# Interface changes in a nanobody against 2-iminobutanoate/2-iminopropanoate deaminase

The target was 2-iminobutanoate/2-iminopropanoate deaminase from *Geosporobacter subterraneus*, and the binder was a nanobody.

Target sequence: MKMIHTPYSRQQAGHYSPGVLSQGTLYISGQLPRNPETQVIPEGMEAQTHQVLQNLNMVLEAAGLSRTSVVSVRIYLTHVQHWDVVNALYSQFFGEHKPARAVITVPELHYGCLIELEAVAEQGE

Starting nanobody sequence: DVQLQESGGGLVQAGGSLRLSCAASGSISSFFESGWWRQAPGKEREFVARISSIGLTELADSVKGRFTISIDSAENTLALQMNRLKPEDTAVYYCFADGANKYWGQGTQVTVSS

The predicted pose of the binder on its target:
């Protein structure tokens, strides 16, 4: 079992790892749309969706994996009416790769974020 | 399979300008991100600029205020406008398009003479 760290994750005080690689499966912690270098949360669902997908990609790369390694994704939204915007960016990010997916509406996310994303990825057999 | 082709490189005097273009076989605006990296002789490839499908841009500190990145939807091209060029901007410039896979062009030479 290996705790995955990104370039900026070692300075965070939270009781979690960005990712945990165990027996060929990468468990990716929920990504909030906070820029890992500046700690800024961009305004609006478009910018936040872009940021969470960049953060997901950073964890994948730190584990030596890519977007095509992603098996499942869970998307947490505070407002379901923004789904079309989220889906457009999500589809561009994954291209022809279509992980299992759930989209879930929640009352609030930490720091007043509009979106959070978690994923599971897998190394080849 | 996406093919990328750069154009617009060349020789220019310091202080001058160039506009690079990158043509894609698919719609450039459908990628999650696209942008430019460069490689000077004897150096590693370095980030220059990127633009998201929603128009968010990021530029390397060394080119901020001098370079502008854009997508021309009518021409289906990614563009890099390079102003106030310096000899240290001399490099091969590569465009990239990023989605499920990352695609690179073949590169175009930019040479800035003093």

Structures and outcomes alike were computed, not measured: each effect reported here rests on how a structure prediction model judged the interface. Residues are numbered sequentially along each chain, not by an antibody scheme.

## CDR2 and CDR3, near His50 and Arg67

The first design carried Ser52→Asp/Asp98→Ile, one change in CDR2 and one in CDR3. In our computational screen, the pair was predicted to weaken binding severely. In the starting nanobody, Ser52 lay against target His50 and Asp98 formed a salt bridge with target Arg67. Neither new side chain could be placed reliably. Isoleucine has no charge to offer Arg67, which probably contributed, but the two changes were not separated. The starting nanobody remained the working design.

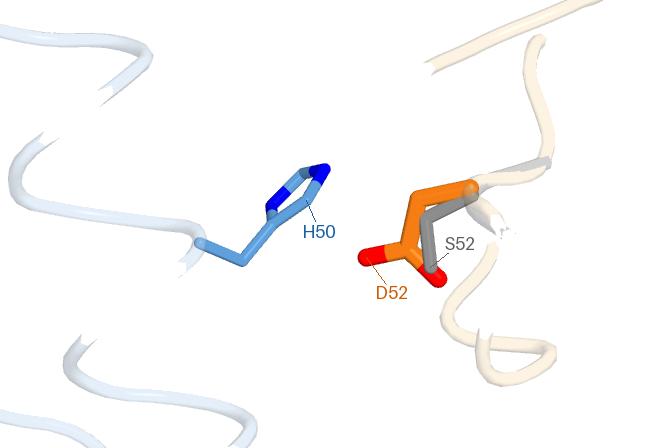
Close-up of Ser52→Asp, laid onto the earlier design's pose, with the old side chain gray, the new one orange and target His50 blue. The close-ups each come from a single predicted structure, whose polar contacts are dashed; the text goes by what most predictions agree on, which may be fewer bonds.

The next design changed CDR3 alone, with Gly99→Gln. What this did, basically, was boost predicted binding. Gly99 had made a backbone hydrogen bond to target Arg67; in its place, Gln99 showed only a slight contact with target Gln92. These contacts do not explain the gain. Gln99 was carried forward into the working design.

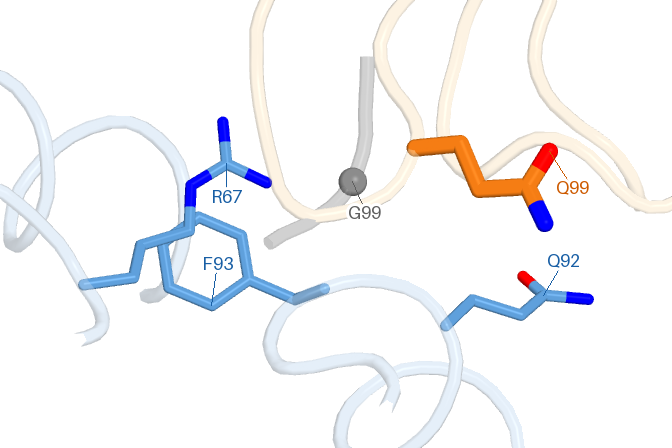
Close-up of Gly99→Gln in CDR3, with target Arg67, Gln92 and Phe93.

Two positions further along CDR3, the change was Asn101→Ile. Checked in silico, it looked like a binder downgrade. Asn101 had only grazed target Arg67, and Ile101 did the same, while the backbone of the binder's Ala100 gained a hydrogen bond to Arg67. A plausible reason for the loss is that a hydrophobic side chain suits the neighborhood of a charged arginine less well than a polar one. Asn101 was kept.

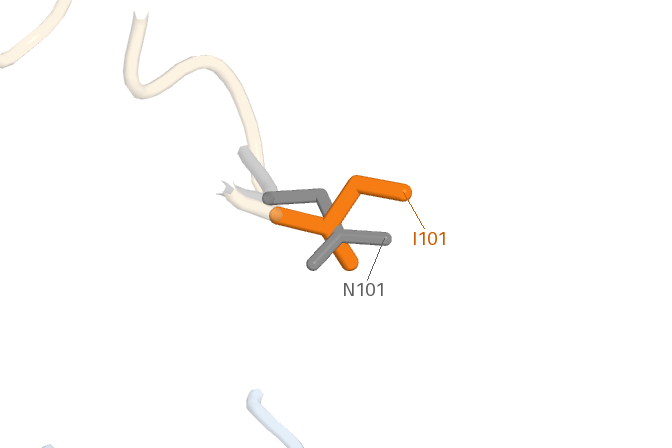
Close-up of Asn101→Ile in CDR3, where no target residue is close enough to be drawn.

The following design returned to CDR2 with Arg50→Val. In our computational screen, this change was predicted to weaken binding. Arg50 had made a marginal contact with target Gln54, and Val50 had no lasting contact with the target at all. Valine is shorter and uncharged, so it may simply have been unable to replace what little the arginine offered. The working design kept Arg50.

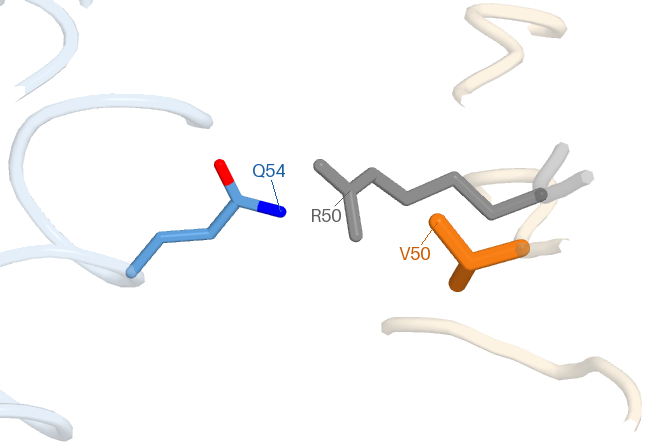
Close-up of Arg50→Val in CDR2, with target Gln54.

Position 101 was then changed again, this time with Asn101→Trp. What this did, basically, was reduce predicted binding by a large margin. The asparagine's light touch on target Arg67 gave way to a tryptophan that the model could not position with confidence. Its bulk and largely hydrophobic character probably fitted poorly here, in keeping with the isoleucine result. Asn101 stayed.

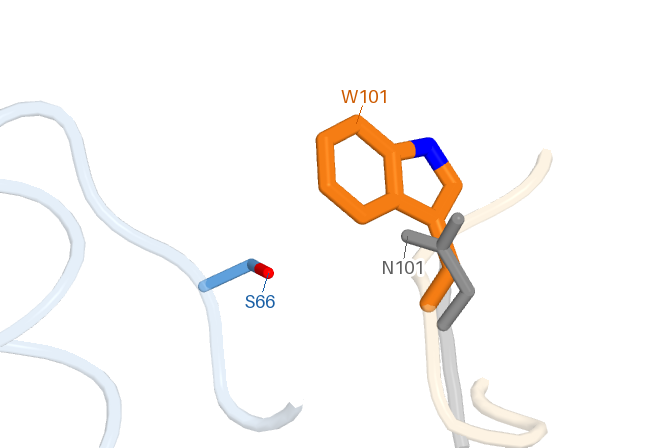
Close-up of Asn101→Trp in CDR3, with target Ser66.

## CDR2 beside Glu46 and Leu89, with CDR1 alongside

At the tip of CDR2, the change was Ile54→Phe. Checked in silico, it looked like a binder upgrade. Ile54 had rested against target Glu46 and Leu89; Phe54 kept both contacts and added target Val85. The larger aromatic ring probably covered more of this partly hydrophobic patch. Phe54 joined Gln99 in the working design.

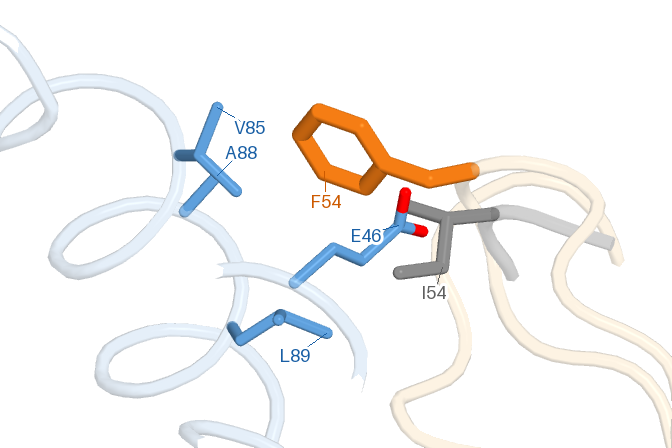
Close-up of Ile54→Phe in CDR2, with target Glu46, Val85, Ala88 and Leu89.

The next design combined Glu33→Gln/Ser53→Ala, in CDR1 and CDR2. In our computational screen, the pair was predicted to weaken binding. Glu33 had hydrogen-bonded to target His50 and Gln54; Gln33 kept the bond to Gln54 but met His50 only through packing. Ser53 lost its hydrogen bond to target Gln92, as alanine has no hydroxyl, and this is a likely source of some of the loss. Elsewhere, the binder's Arg50 gained a hydrogen bond to Gln54, while Ala100 lost its backbone pairing with Gln92. The shares of the two changes remained unresolved, and neither was adopted.

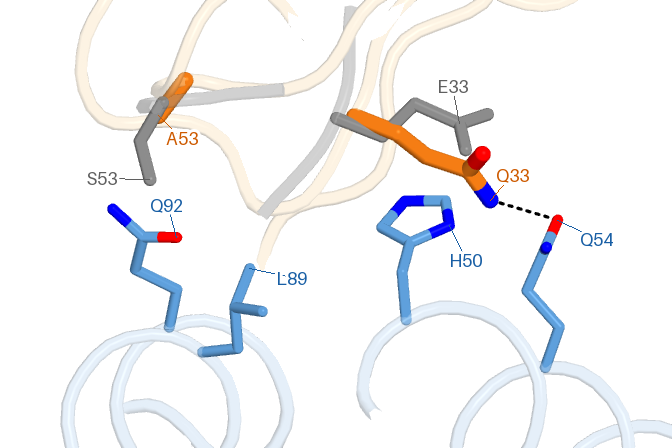
Close-up of Glu33→Gln and Ser53→Ala, with target His50, Gln54, Leu89 and Gln92.

## The rims of CDR1, CDR3 and CDR2

In CDR1, the change was Phe31→Tyr. What this did, basically, was leave predicted binding as it was. Both the phenylalanine and the tyrosine only brushed target Gln92. With so little contact, an added hydroxyl probably had little to influence. The working design retained Phe31.

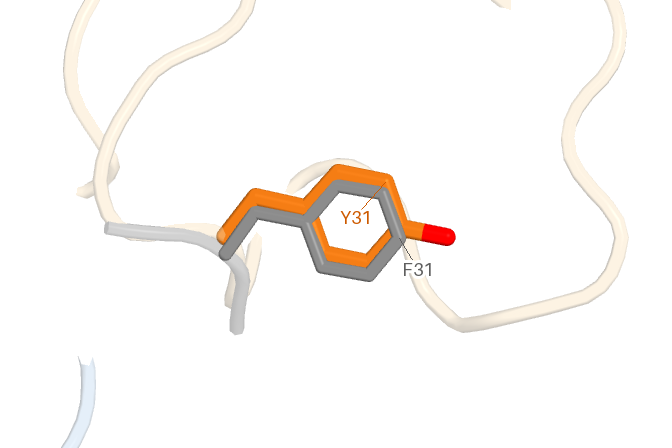
Close-up of Phe31→Tyr in CDR1, where no target residue is close enough to be drawn.

A further design joined CDR1 and CDR3 through Glu33→Gln/Ala100→Pro. Checked in silico, it looked like a binder downgrade. Gln33 still lay against target His50 but lost the hydrogen bonds to His50 and Gln54. Ala100 had paired backbone to backbone with target Gln92; Pro100 instead made a backbone hydrogen bond to target Arg67. Proline lacks the backbone N–H of other residues, which may have disfavored the original pairing. The working design was unchanged.

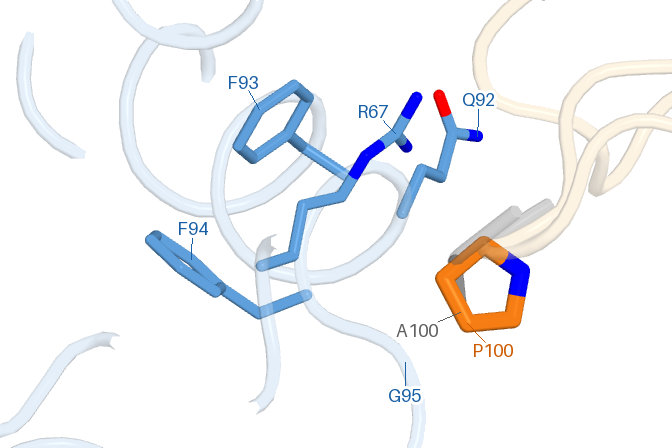
Close-up of Ala100→Pro in CDR3, with target Arg67, Gln92, Phe93, Phe94 and Gly95.

Still in CDR3, Asp98→Glu lengthened an acidic side chain without altering its charge. In our computational screen, it was predicted to weaken binding. Glu98 preserved the salt bridge with target Arg67 and added packing against it. Around it, however, Gln99 gained a backbone hydrogen bond to Arg67, and Ala100 exchanged its backbone pairing with target Gln92 for one with Phe93. The extra length may therefore have disturbed the loop, even though the charge was right. Asp98 was kept.

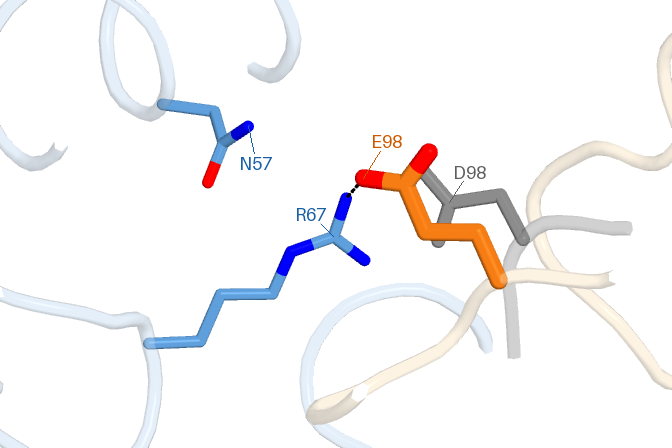
Close-up of Asp98→Glu in CDR3, with target Asn57 and Arg67.

Position 54 in CDR2 was then revisited with Phe54→Ser. What this did, basically, was reduce predicted binding. The phenylalanine's contacts with target Glu46, Val85 and Leu89 were replaced by a single hydrogen bond to Glu46. Serine is probably too small to cover the hydrophobic residues here. Phe54 remained in place.

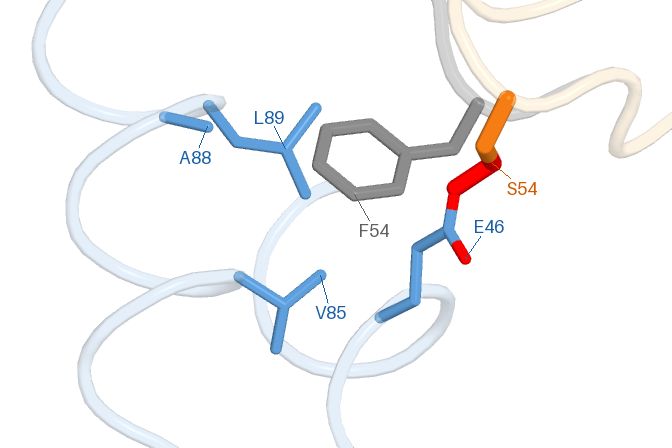
Close-up of Phe54→Ser in CDR2, with target Glu46, Val85, Ala88 and Leu89.

## Phe32 at the center of CDR1

The working design's Phe32 lay against target His50, Leu53, Gln54, Leu89, Gln92 and Phe93. The first change made to it was Phe32→Tyr. Checked in silico, it looked like a binder downgrade. Tyr32 held most of the packing and its side chain gained hydrogen bonds, one to the backbone of His50 and one to Gln54. The binder's Leu56 also reached target Glu46, but Glu33 lost its hydrogen bond to Gln54. A polar hydroxyl in a largely hydrophobic setting may have cost more than the new bonds returned. Phe32 stayed.

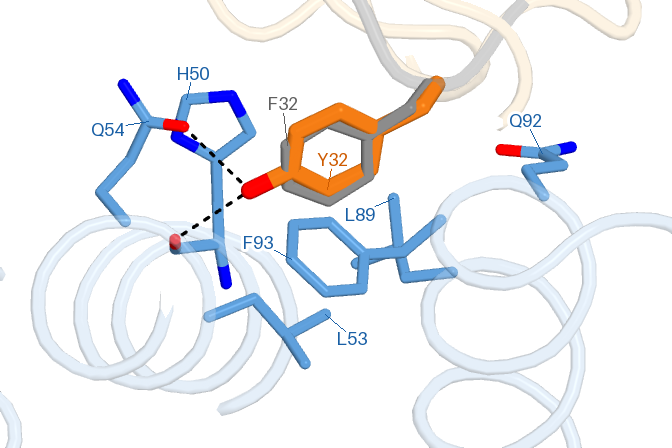
Close-up of Phe32→Tyr in CDR1, with target His50, Leu53, Gln54, Leu89, Gln92 and Phe93.

The same residue was next changed by Phe32→Met. In our computational screen, this was predicted to weaken binding. Only the contacts with target Gln92 and Phe93 survived; those with His50, Leu53, Gln54 and Leu89 were gone. Methionine is hydrophobic but has no ring, so it probably could not fill the same space. Phe32 was retained.

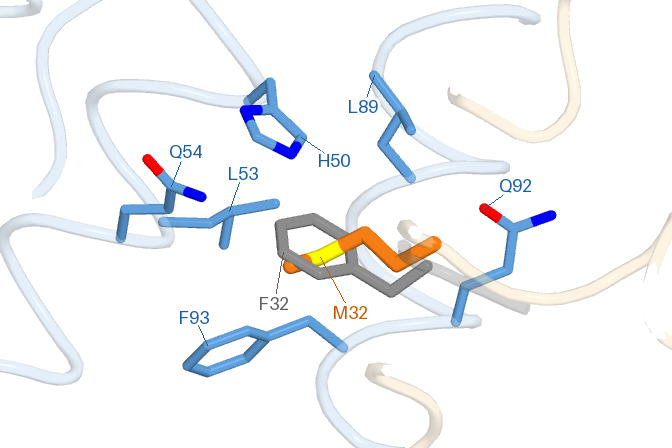
Close-up of Phe32→Met in CDR1, with target His50, Leu53, Gln54, Leu89, Gln92 and Phe93.

A third variant at this position was Phe32→Ser. What it did, basically, was reduce predicted binding by a large margin. The model found no dependable placement for Ser32, so none of the phenylalanine's contacts could be counted on. A small, polar side chain probably left this hydrophobic site unfilled. The working design again kept Phe32.

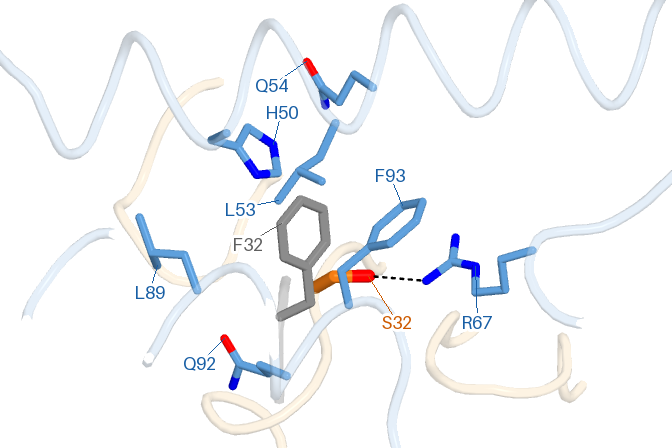
Close-up of Phe32→Ser in CDR1, with target His50, Leu53, Gln54, Arg67, Leu89, Gln92 and Phe93.

## CDR1, CDR2 and CDR3 around His50 and Gln92

The next design paired two CDR1 changes, Phe31→Tyr/Glu33→Gln. Checked in silico, it looked like a wash. Tyr31 made the same faint contact with target Gln92 as Phe31. Gln33 lost the hydrogen bonds to target His50 and Gln54, yet still lay against His50. Since Phe31→Tyr had also been neutral alone, the negative charge of Glu33 is probably not essential. Neither change was carried forward.

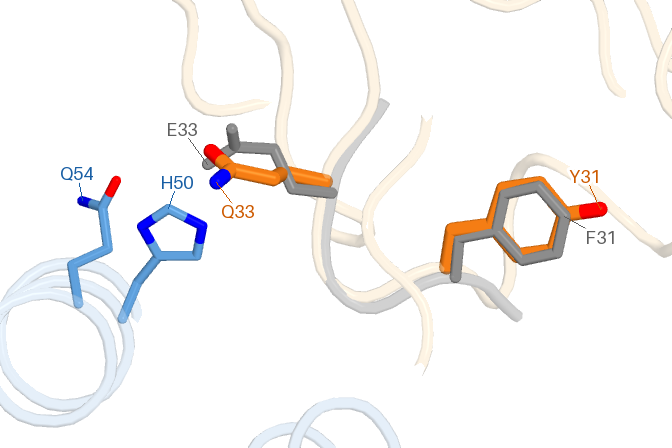
Close-up of Glu33→Gln and Phe31→Tyr in CDR1, with target His50 and Gln54.

In CDR3, the change was Ala100→Phe. In our computational screen, it was predicted to weaken binding severely. Ala100 had paired backbone to backbone with target Gln92, whereas Phe100 could not be placed with any assurance. The likely problem is size: a large ring where a methyl group had sat. Ala100 remained.

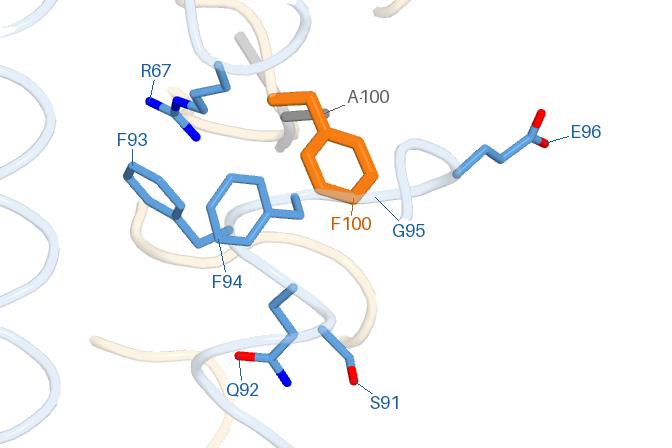
Close-up of Ala100→Phe in CDR3, laid onto the earlier design's pose, with target Arg67, Ser91, Gln92, Phe93, Phe94, Gly95 and Glu96.

Another design combined Ser30→Asn/Ser52→Ala, in CDR1 and CDR2. What the pair did, basically, was boost predicted binding. Ser30 had barely met target Gln92, but Asn30 made a backbone hydrogen bond to it. Ala52 lay against target His50 much as Ser52 had. The new bond may have helped, though the two changes were never tested apart. Both entered the working design, alongside Phe54 and Gln99.

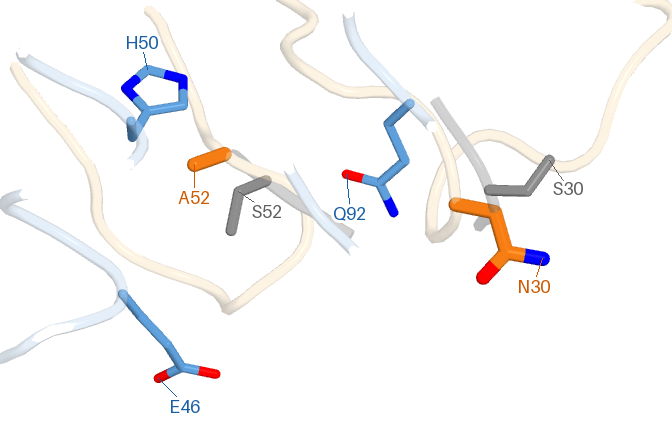
Close-up of Ser52→Ala and Ser30→Asn, with target Glu46, His50 and Gln92.

On this updated background, Glu33→Gln/Ala100→Pro was examined again. Checked in silico, it looked like a binder downgrade. This time Gln33 kept its hydrogen bonds to target His50 and Gln54. Pro100 again gave up the backbone pairing with Gln92 for a backbone hydrogen bond to Arg67, and Asn30 lost its own bond to Gln92. Weaker backbone engagement of Gln92 is the likelier cause, though the pair was not split. Neither change was adopted.

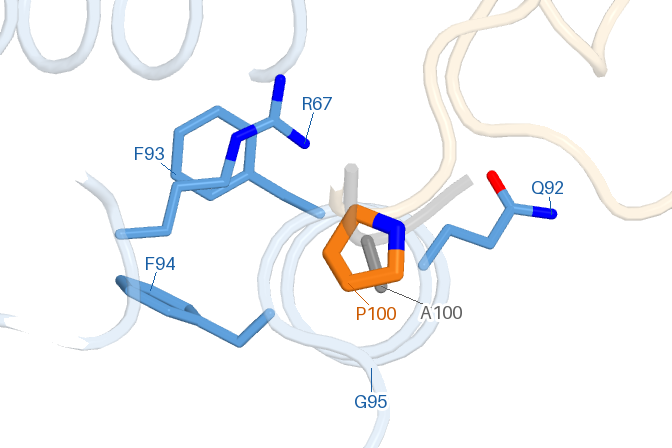
Close-up of Ala100→Pro in CDR3, with target Arg67, Gln92, Phe93, Phe94 and Gly95.

## The assembled complex

The best design overall therefore carried Ser30→Asn/Ser52→Ala/Ile54→Phe/Gly99→Gln. It was predicted to bind far better than the starting nanobody, with moderate confidence in the modelled interface. That model also placed the binder's Lys102 in a salt bridge with target Glu61.

Final nanobody sequence: DVQLQESGGGLVQAGGSLRLSCAASGSISNFFESGWWRQAPGKEREFVARIASFGLTELADSVKGRFTISIDSAENTLALQMNRLKPEDTAVYYCFADQANKYWGQGTQVTVSS

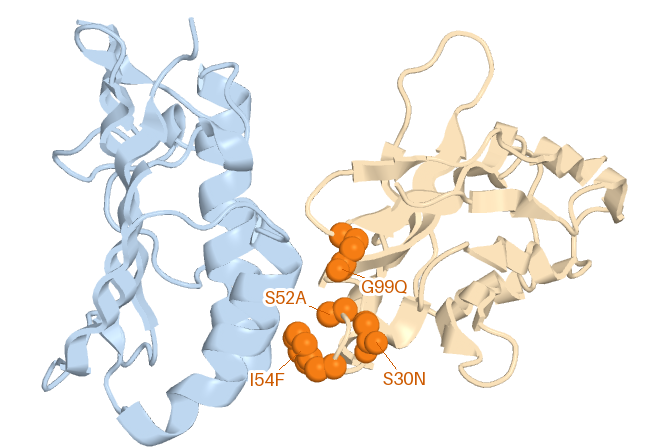
The whole final complex, with the target pale blue, the binder pale orange and the side chains that differ from the start shown as orange spheres.

## What this target wants from a binder

The predictions favor a phenylalanine at binder position 32, set among target His50, Leu53, Gln54, Leu89, Gln92 and Phe93. Tyrosine, methionine and serine were all predicted to be worse there, serine by the most. At position 54, they favor a large aromatic side chain against Glu46 and Leu89: phenylalanine was preferred to both isoleucine and serine.

Opposite Arg67, they favor aspartate at position 98. Glutamate kept the charge but still lost predicted affinity; isoleucine failed badly, though only alongside another change. Nearby, asparagine was preferred at 101 over isoleucine and especially tryptophan, and glutamine over glycine at 99, for reasons the contacts leave open.

Gln92 appears to reward backbone pairing from Ala100. Phenylalanine there is best avoided, and proline probably is too, although it was tried only with Glu33→Gln. Ser53 seems worth keeping for its hydrogen bond to Gln92, with similar doubt. Asn30 and Ala52 were favored as a pair, so their separate merits are unknown; aspartate at 52 was seen only in a failed pair.

Arg50 was preferred to valine despite its slight contact. Positions 31 and 33 look more tolerant: tyrosine at 31 was neutral, and glutamine at 33 made no evident difference when paired with it. Overall, the predictions favor a well-filled hydrophobic center, an acidic partner of the right length for Arg67, and a compact CDR3 residue beside Gln92.